A phenylalanine on one of the target's helices sits at the centre of this site, with a tyrosine beside it and an arginine on a neighbouring helix. The target is a DNA-binding helix-turn-helix protein from Actinomycetes, possibly a single domain of it, and its partner is a 79-residue minibinder.

Target sequence: MHSLERTIKAELTAFNLTQMDLAKALGVNISTVNRKLNGSSSFTIAELRTVATFLNLNFYELTALAEEREKRARNK

Starting binder: MTIDEAVRELRELAEEARDDEEIRRLARQFVRENPELFEDESGEEAVAEVVAIFREFRAARRGGEPPDGLLRFIERLIQ

All structures and binding effects described here are computed, and none is measured.

At the start, binder V7, L10, I53 and F57 surround that phenylalanine, target F59. The binder loop around L37 runs past target T44 and I45, helix 3 faces target R49 and Y60, and helix 4 reaches target L65 and E68. Each variant is made from the running best, initially this design.

## Variant 1: F57->Y

F57->Y, within the binder's contact surface, is predicted to disfavor binding. Binder F57 rests against target F59 and Y60, and tyrosine adds only a hydroxyl to that ring. The variant cannot be placed reliably on the target, so there are no new contacts to explain the loss. Phenylalanine stays.

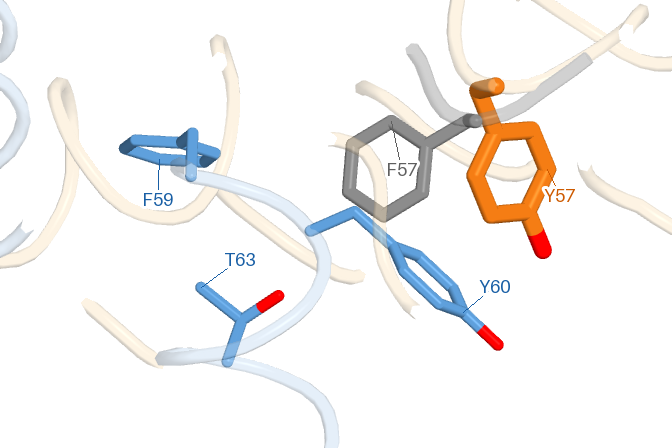
F57->Y laid onto the earlier design's pose, with the old side chain gray, the new one orange, and target F59, Y60 and T63 blue. These views use one predicted model apiece and draw its polar contacts as dashes; only those that persist from model to model count as bonds in the text.

## Variant 2: E49->D

With the running best as the baseline, E49->D raises predicted affinity. The glutamate, on binder helix 3, lies against target A46 and R49 without forming a salt bridge. Aspartate does form one with R49, probably because the shorter side chain holds its carboxylate in a better position. Binder E41 also picks up target A46, while binder L70 and F73 reach target E68. This becomes the running best.

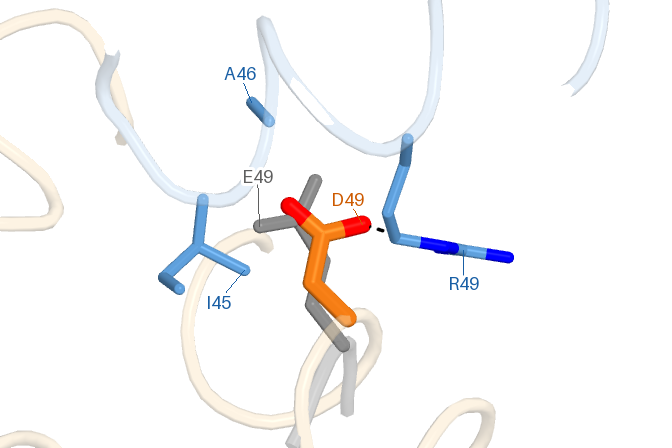
E49->D beside target I45, A46 and R49.

## Variant 3: V7->D and L37->M

With V7->D and L37->M in place, the binder is predicted to fall far short of the running best. Binder V7 sits against target F59 and T63, and binder L37 makes a main-chain hydrogen bond with target I45. The variant has no dependable bound structure. I suspect the charge beside F59, since methionine could still make the backbone bond, but the changes are not separated. Both are dropped.

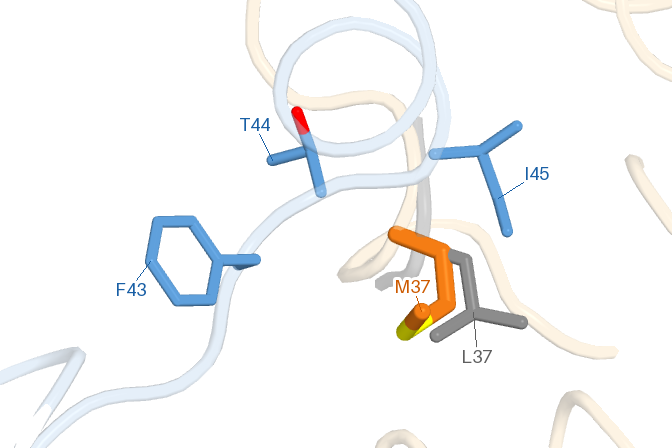
L37->M near target F43, T44 and I45.

## Variant 4: A48->G and D49->N

Here A48->G and D49->N are examined, and predicted binding is greatly diminished. Asparagine still touches target R49, but a hydrogen bond replaces the salt bridge, and binder E41 and L70 lose target A46 and L65 respectively. Binder position 48 has no lasting contact either way, though glycine may loosen helix 3. Either effect could contribute, and neither change is kept.

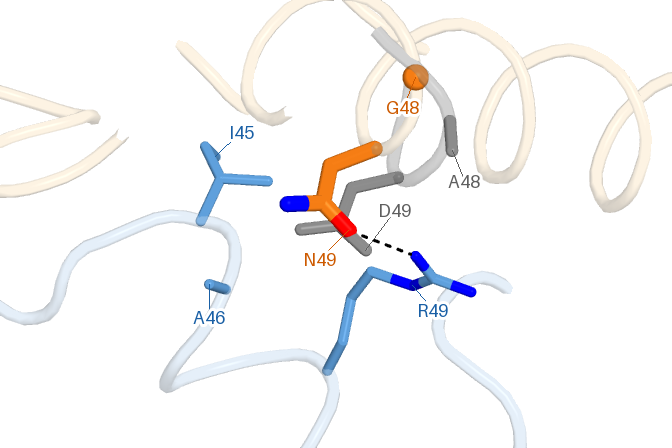
D49->N and A48->G with target I45, A46 and R49.

## Variant 5: L70->Y and R76->H

For L70->Y with R76->H, the computed call is no real difference. Tyrosine keeps the leucine's contacts with target L65 and E68, and also touches target A64 and hydrogen-bonds to its backbone. Histidine gives up the arginine's salt bridge to target E11 and its contact with target A14. Gain and loss may cancel, or helix 4 may matter little here. The running best stands.

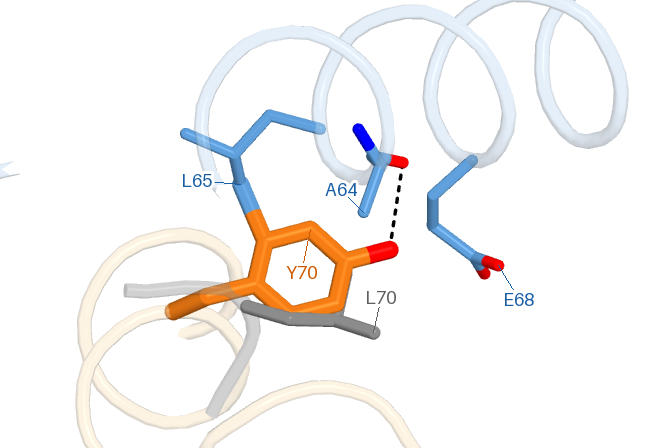
L70->Y next to target A64, L65 and E68.

## Variant 6: I3->N and F73->Q

Carrying I3->N and F73->Q, the design is expected to bind far more strongly than the running best. Binder I3 makes nonpolar contact with target L4 and L48. Asparagine keeps L48, settles against target S42 and F43, and hydrogen-bonds to the F43 backbone. Its neighbours engage too, binder M1 bonding to target S42 and binder D4 meeting target H2 and S3.

Glutamine, meanwhile, surrenders the phenylalanine's contacts with target L65, E68 and R69 and only grazes target L57. The new polar network around the binder's N-terminus looks the likelier source of the gain, although this pair cannot establish that. Both changes are carried forward.

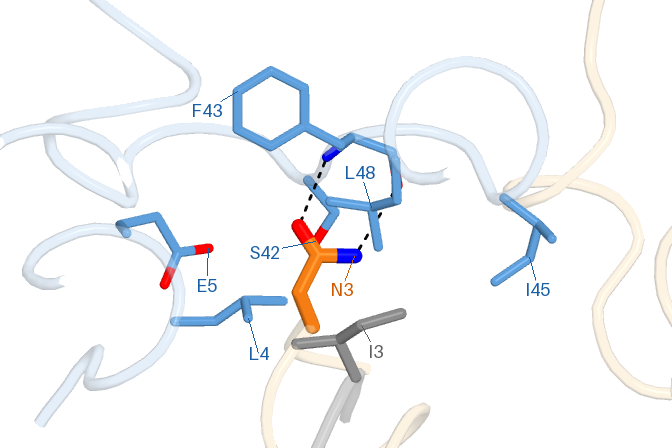
I3->N among target L4, E5, S42, F43, I45 and L48.

## Variant 7: P66->T

P66->T, in a binder loop, has an essentially neutral influence on predicted binding. Neither proline nor threonine stays in contact with the target, which probably explains the indifference. Proline is retained.

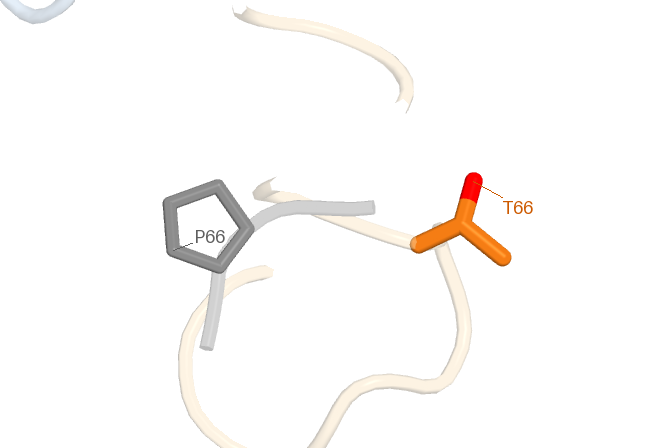
P66->T, with the old binder laid onto the new pose and no target residue near enough to draw.

## Variant 8: R11->K and F57->Y

Against the running best, R11->K with F57->Y keeps modelled affinity near baseline. Lysine preserves the salt bridge to target E67. Tyrosine stays against target F59 and Y60 and adds a hydrogen bond to target T63. The hydroxyl that was unfavorable in variant 1 can therefore be accommodated, so its effect seems to depend on the rest of the binder. Neither change is adopted.

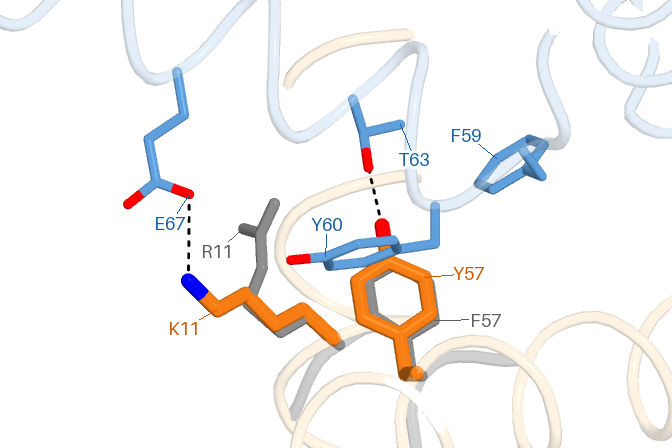
F57->Y and R11->K facing target F59, Y60, T63 and E67.

## Variant 9: V7->Y and E56->Y

With V7->Y and E56->Y in place, the binder is predicted to underperform the running best by a wide margin. Binder V7 fits against target F59 and T63, while binder E56 touches target N58 and hydrogen-bonds to the backbone of F59 and Y60. A carboxylate suits such exposed amides at the start of a helix. Tyrosines could crowd the first site and undo the second, but without a trustworthy model of the complex that is conjecture. Both are discarded.

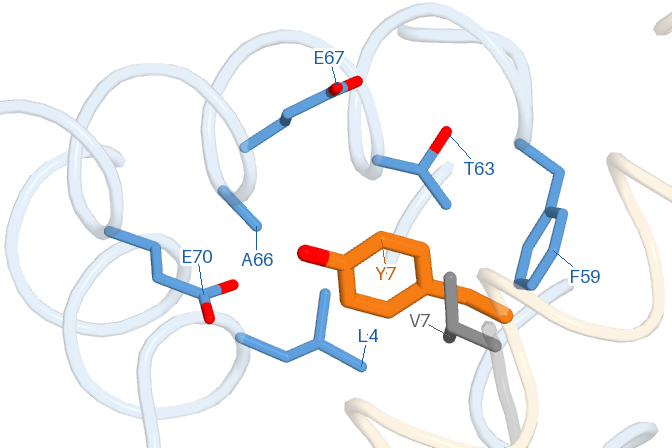
V7->Y with target L4, F59, T63 and E67 among the surrounding residues.

## Variant 10: N3->H and E36->L

Next come N3->H and E36->L, which sharply diminish computed binding. Histidine keeps the asparagine's contacts and adds target L4 and a hydrogen bond to target E5. However, binder M1 loses its bond to target S42, and binder D4 loses target H2 and the S3 backbone. The larger ring may gain contacts at its neighbours' expense. Binder E36 only brushes target T44 and leucine holds no contact there, but that change cannot be cleared. Neither goes forward.

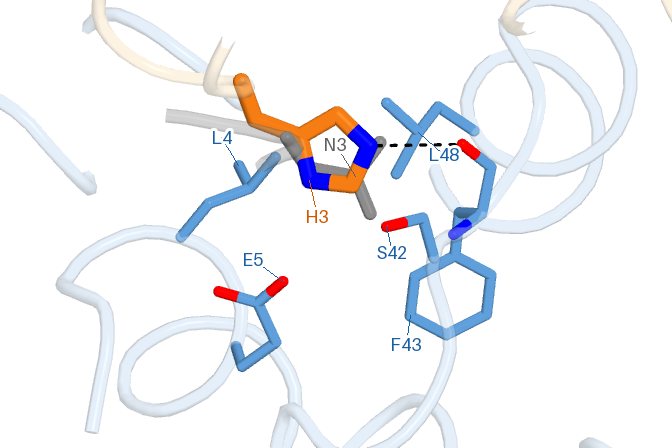
N3->H amid target L4, E5, S42, F43 and L48.

## Variant 11: L10->N

The prediction for L10->N is much worse binding. Binder L10 leans on target F59, whereas asparagine finds no stable partner. The whole binder shifts, with its I53 and I78 meeting target I45 and its M1 and N3 losing their bonds to target S42 and F43. This change stands alone, and the likely reading is that nonpolar bulk here seats helix 1 against F59. Leucine stays.

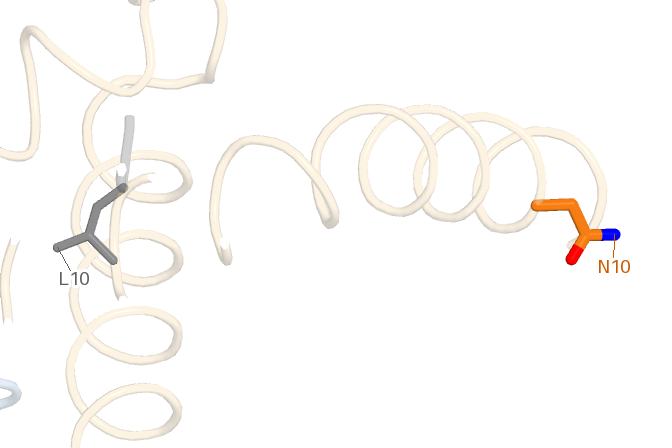
L10->N, with the old binder laid onto the new pose and no target residue within drawing range.

## Variant 12: E56->P

Carrying E56->P, the design is expected to be a far weaker binder than the running best. Proline cannot make the glutamate's hydrogen bonds to the backbone of target F59 and Y60, and it scarcely reaches Y60. Binder V7 also loses F59. The missing bonds and a distortion of helix 3 are both plausible causes. Glutamate is kept.

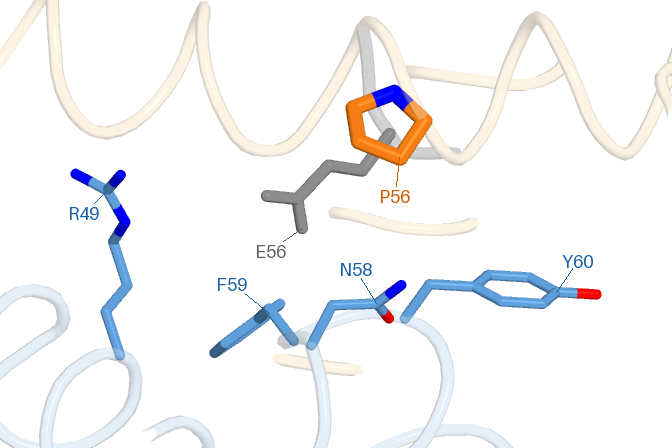
E56->P opposite target R49, N58, F59 and Y60.

## Variant 13: D4->E and D49->N

D4->E and D49->N, both at the interface, are predicted to disfavor binding. Binder D4 nestles against target H2 and S3, hydrogen-bonding to S3 and the L4 backbone. The longer glutamate instead touches target M1 and approaches the like charge of target E70. Binder N49 again reduces the salt bridge with target R49 to a hydrogen bond. Either could account for the loss, and both are dropped.

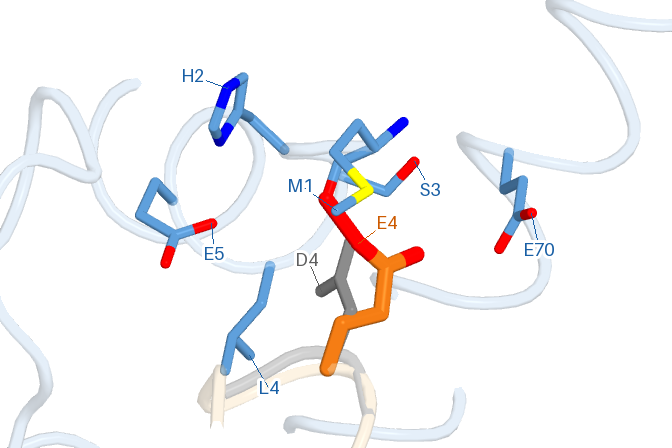
D4->E with target M1, H2, S3, L4, E5 and E70.

## Variant 14: D4->L and Q79->S

Relative to the running best, D4->L with Q79->S lowers predicted affinity. Leucine trades the aspartate's hydrogen bonds at the target's N-terminus for contact with target A66 and E70, and binder M1 and E41 lose target S42 and A46 respectively. Binder position 79 has no persistent contact before or after, so I suspect the loss of aspartate. The running best is unchanged.

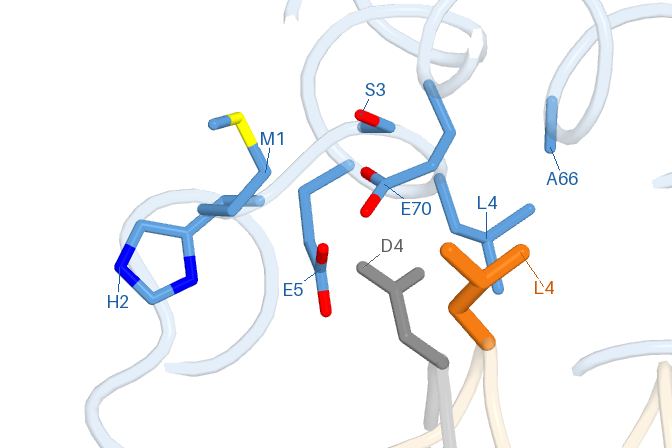
D4->L with target M1 through E5, A66 and E70.

## Variant 15: F38->H and D68->G

With F38->H and D68->G in place, the binder is predicted to outperform the running best. Histidine lies against target I45, as phenylalanine does. The new contacts appear nearby, where binder F30 joins in on I45 and binder D40 hydrogen-bonds to target T44, perhaps because the smaller ring lets the loop settle. Binder position 68 has no steady partner in either form, but an indirect contribution remains possible. Both changes are kept.

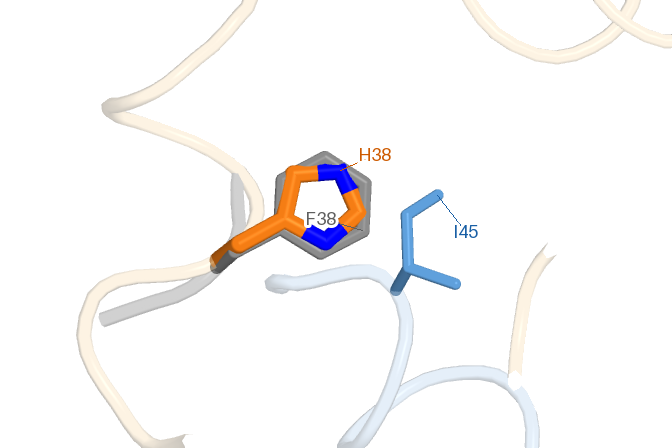
F38->H beside target I45.

## Variant 16: E41->S and Q73->F

Here E41->S and Q73->F are examined, and modelled binding is largely unaffected. Serine retains only a trace of the glutamate's contact with target A46. Binder Q73 by now touches target L65, and phenylalanine extends that to target E68, R69 and R72. The effects may offset each other, but the result also hints that glutamine is not the main source of the gain in variant 6. Neither change is taken up.

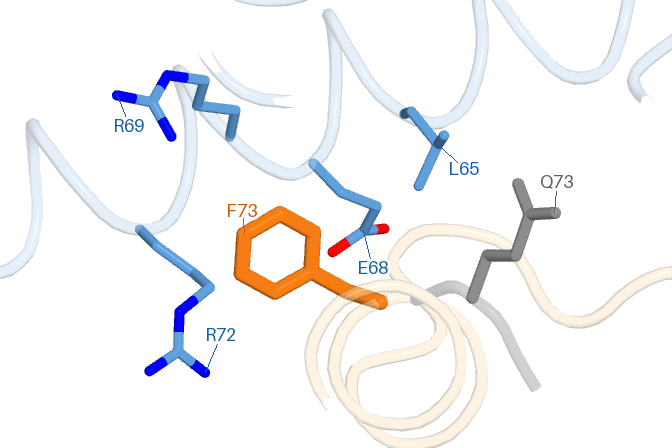
Q73->F, with the old binder laid onto the new pose, beside target L65, E68, R69 and R72.

## The best design

The best design overall is variant 15, which carries I3->N, F38->H, E49->D, D68->G and F73->Q. It is predicted to bind far better than the start, and its interface is modelled with confidence.

Final binder: MTNDEAVRELRELAEEARDDEEIRRLARQFVRENPELHEDESGEEAVADVVAIFREFRAARRGGEPPGGLLRQIERLIQ

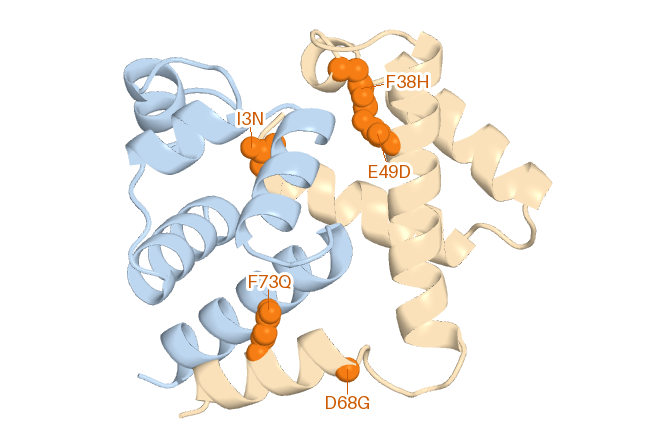
The whole final complex, with the target pale blue, the binder pale orange, and side chains that differ from the start as orange spheres.

## What this target wants

The predictions favor a nonpolar cradle for target F59, built from binder V7, L10, I53 and F57, with the clearest evidence for L10. Around it they favor well-placed polar groups on the binder: aspartate at 49 to pair with target R49, glutamate at 56 for the backbone of target F59 and Y60, and arginine or lysine at 11 opposite target E67.

On the evidence of paired changes, they also favor compact hydrogen-bonding residues at the binder's N-terminus, with N3 against target S42 and F43 and D4 against target H2 through L4. The binder loop does best holding target T44 and I45 through the L37 backbone, H38 and D40. Extra aromatic contact from helix 4 brings no net predicted gain in the pairs tried.

The clearest things to avoid in the binder are a polar residue such as asparagine at 10 and proline at 56, and tyrosine at 57 is neutral at best. Less certainly, the predictions argue against charge or bulk at 7, larger side chains at 3 and 4, tyrosine at 56, glycine at 48, and removing the charge at 49.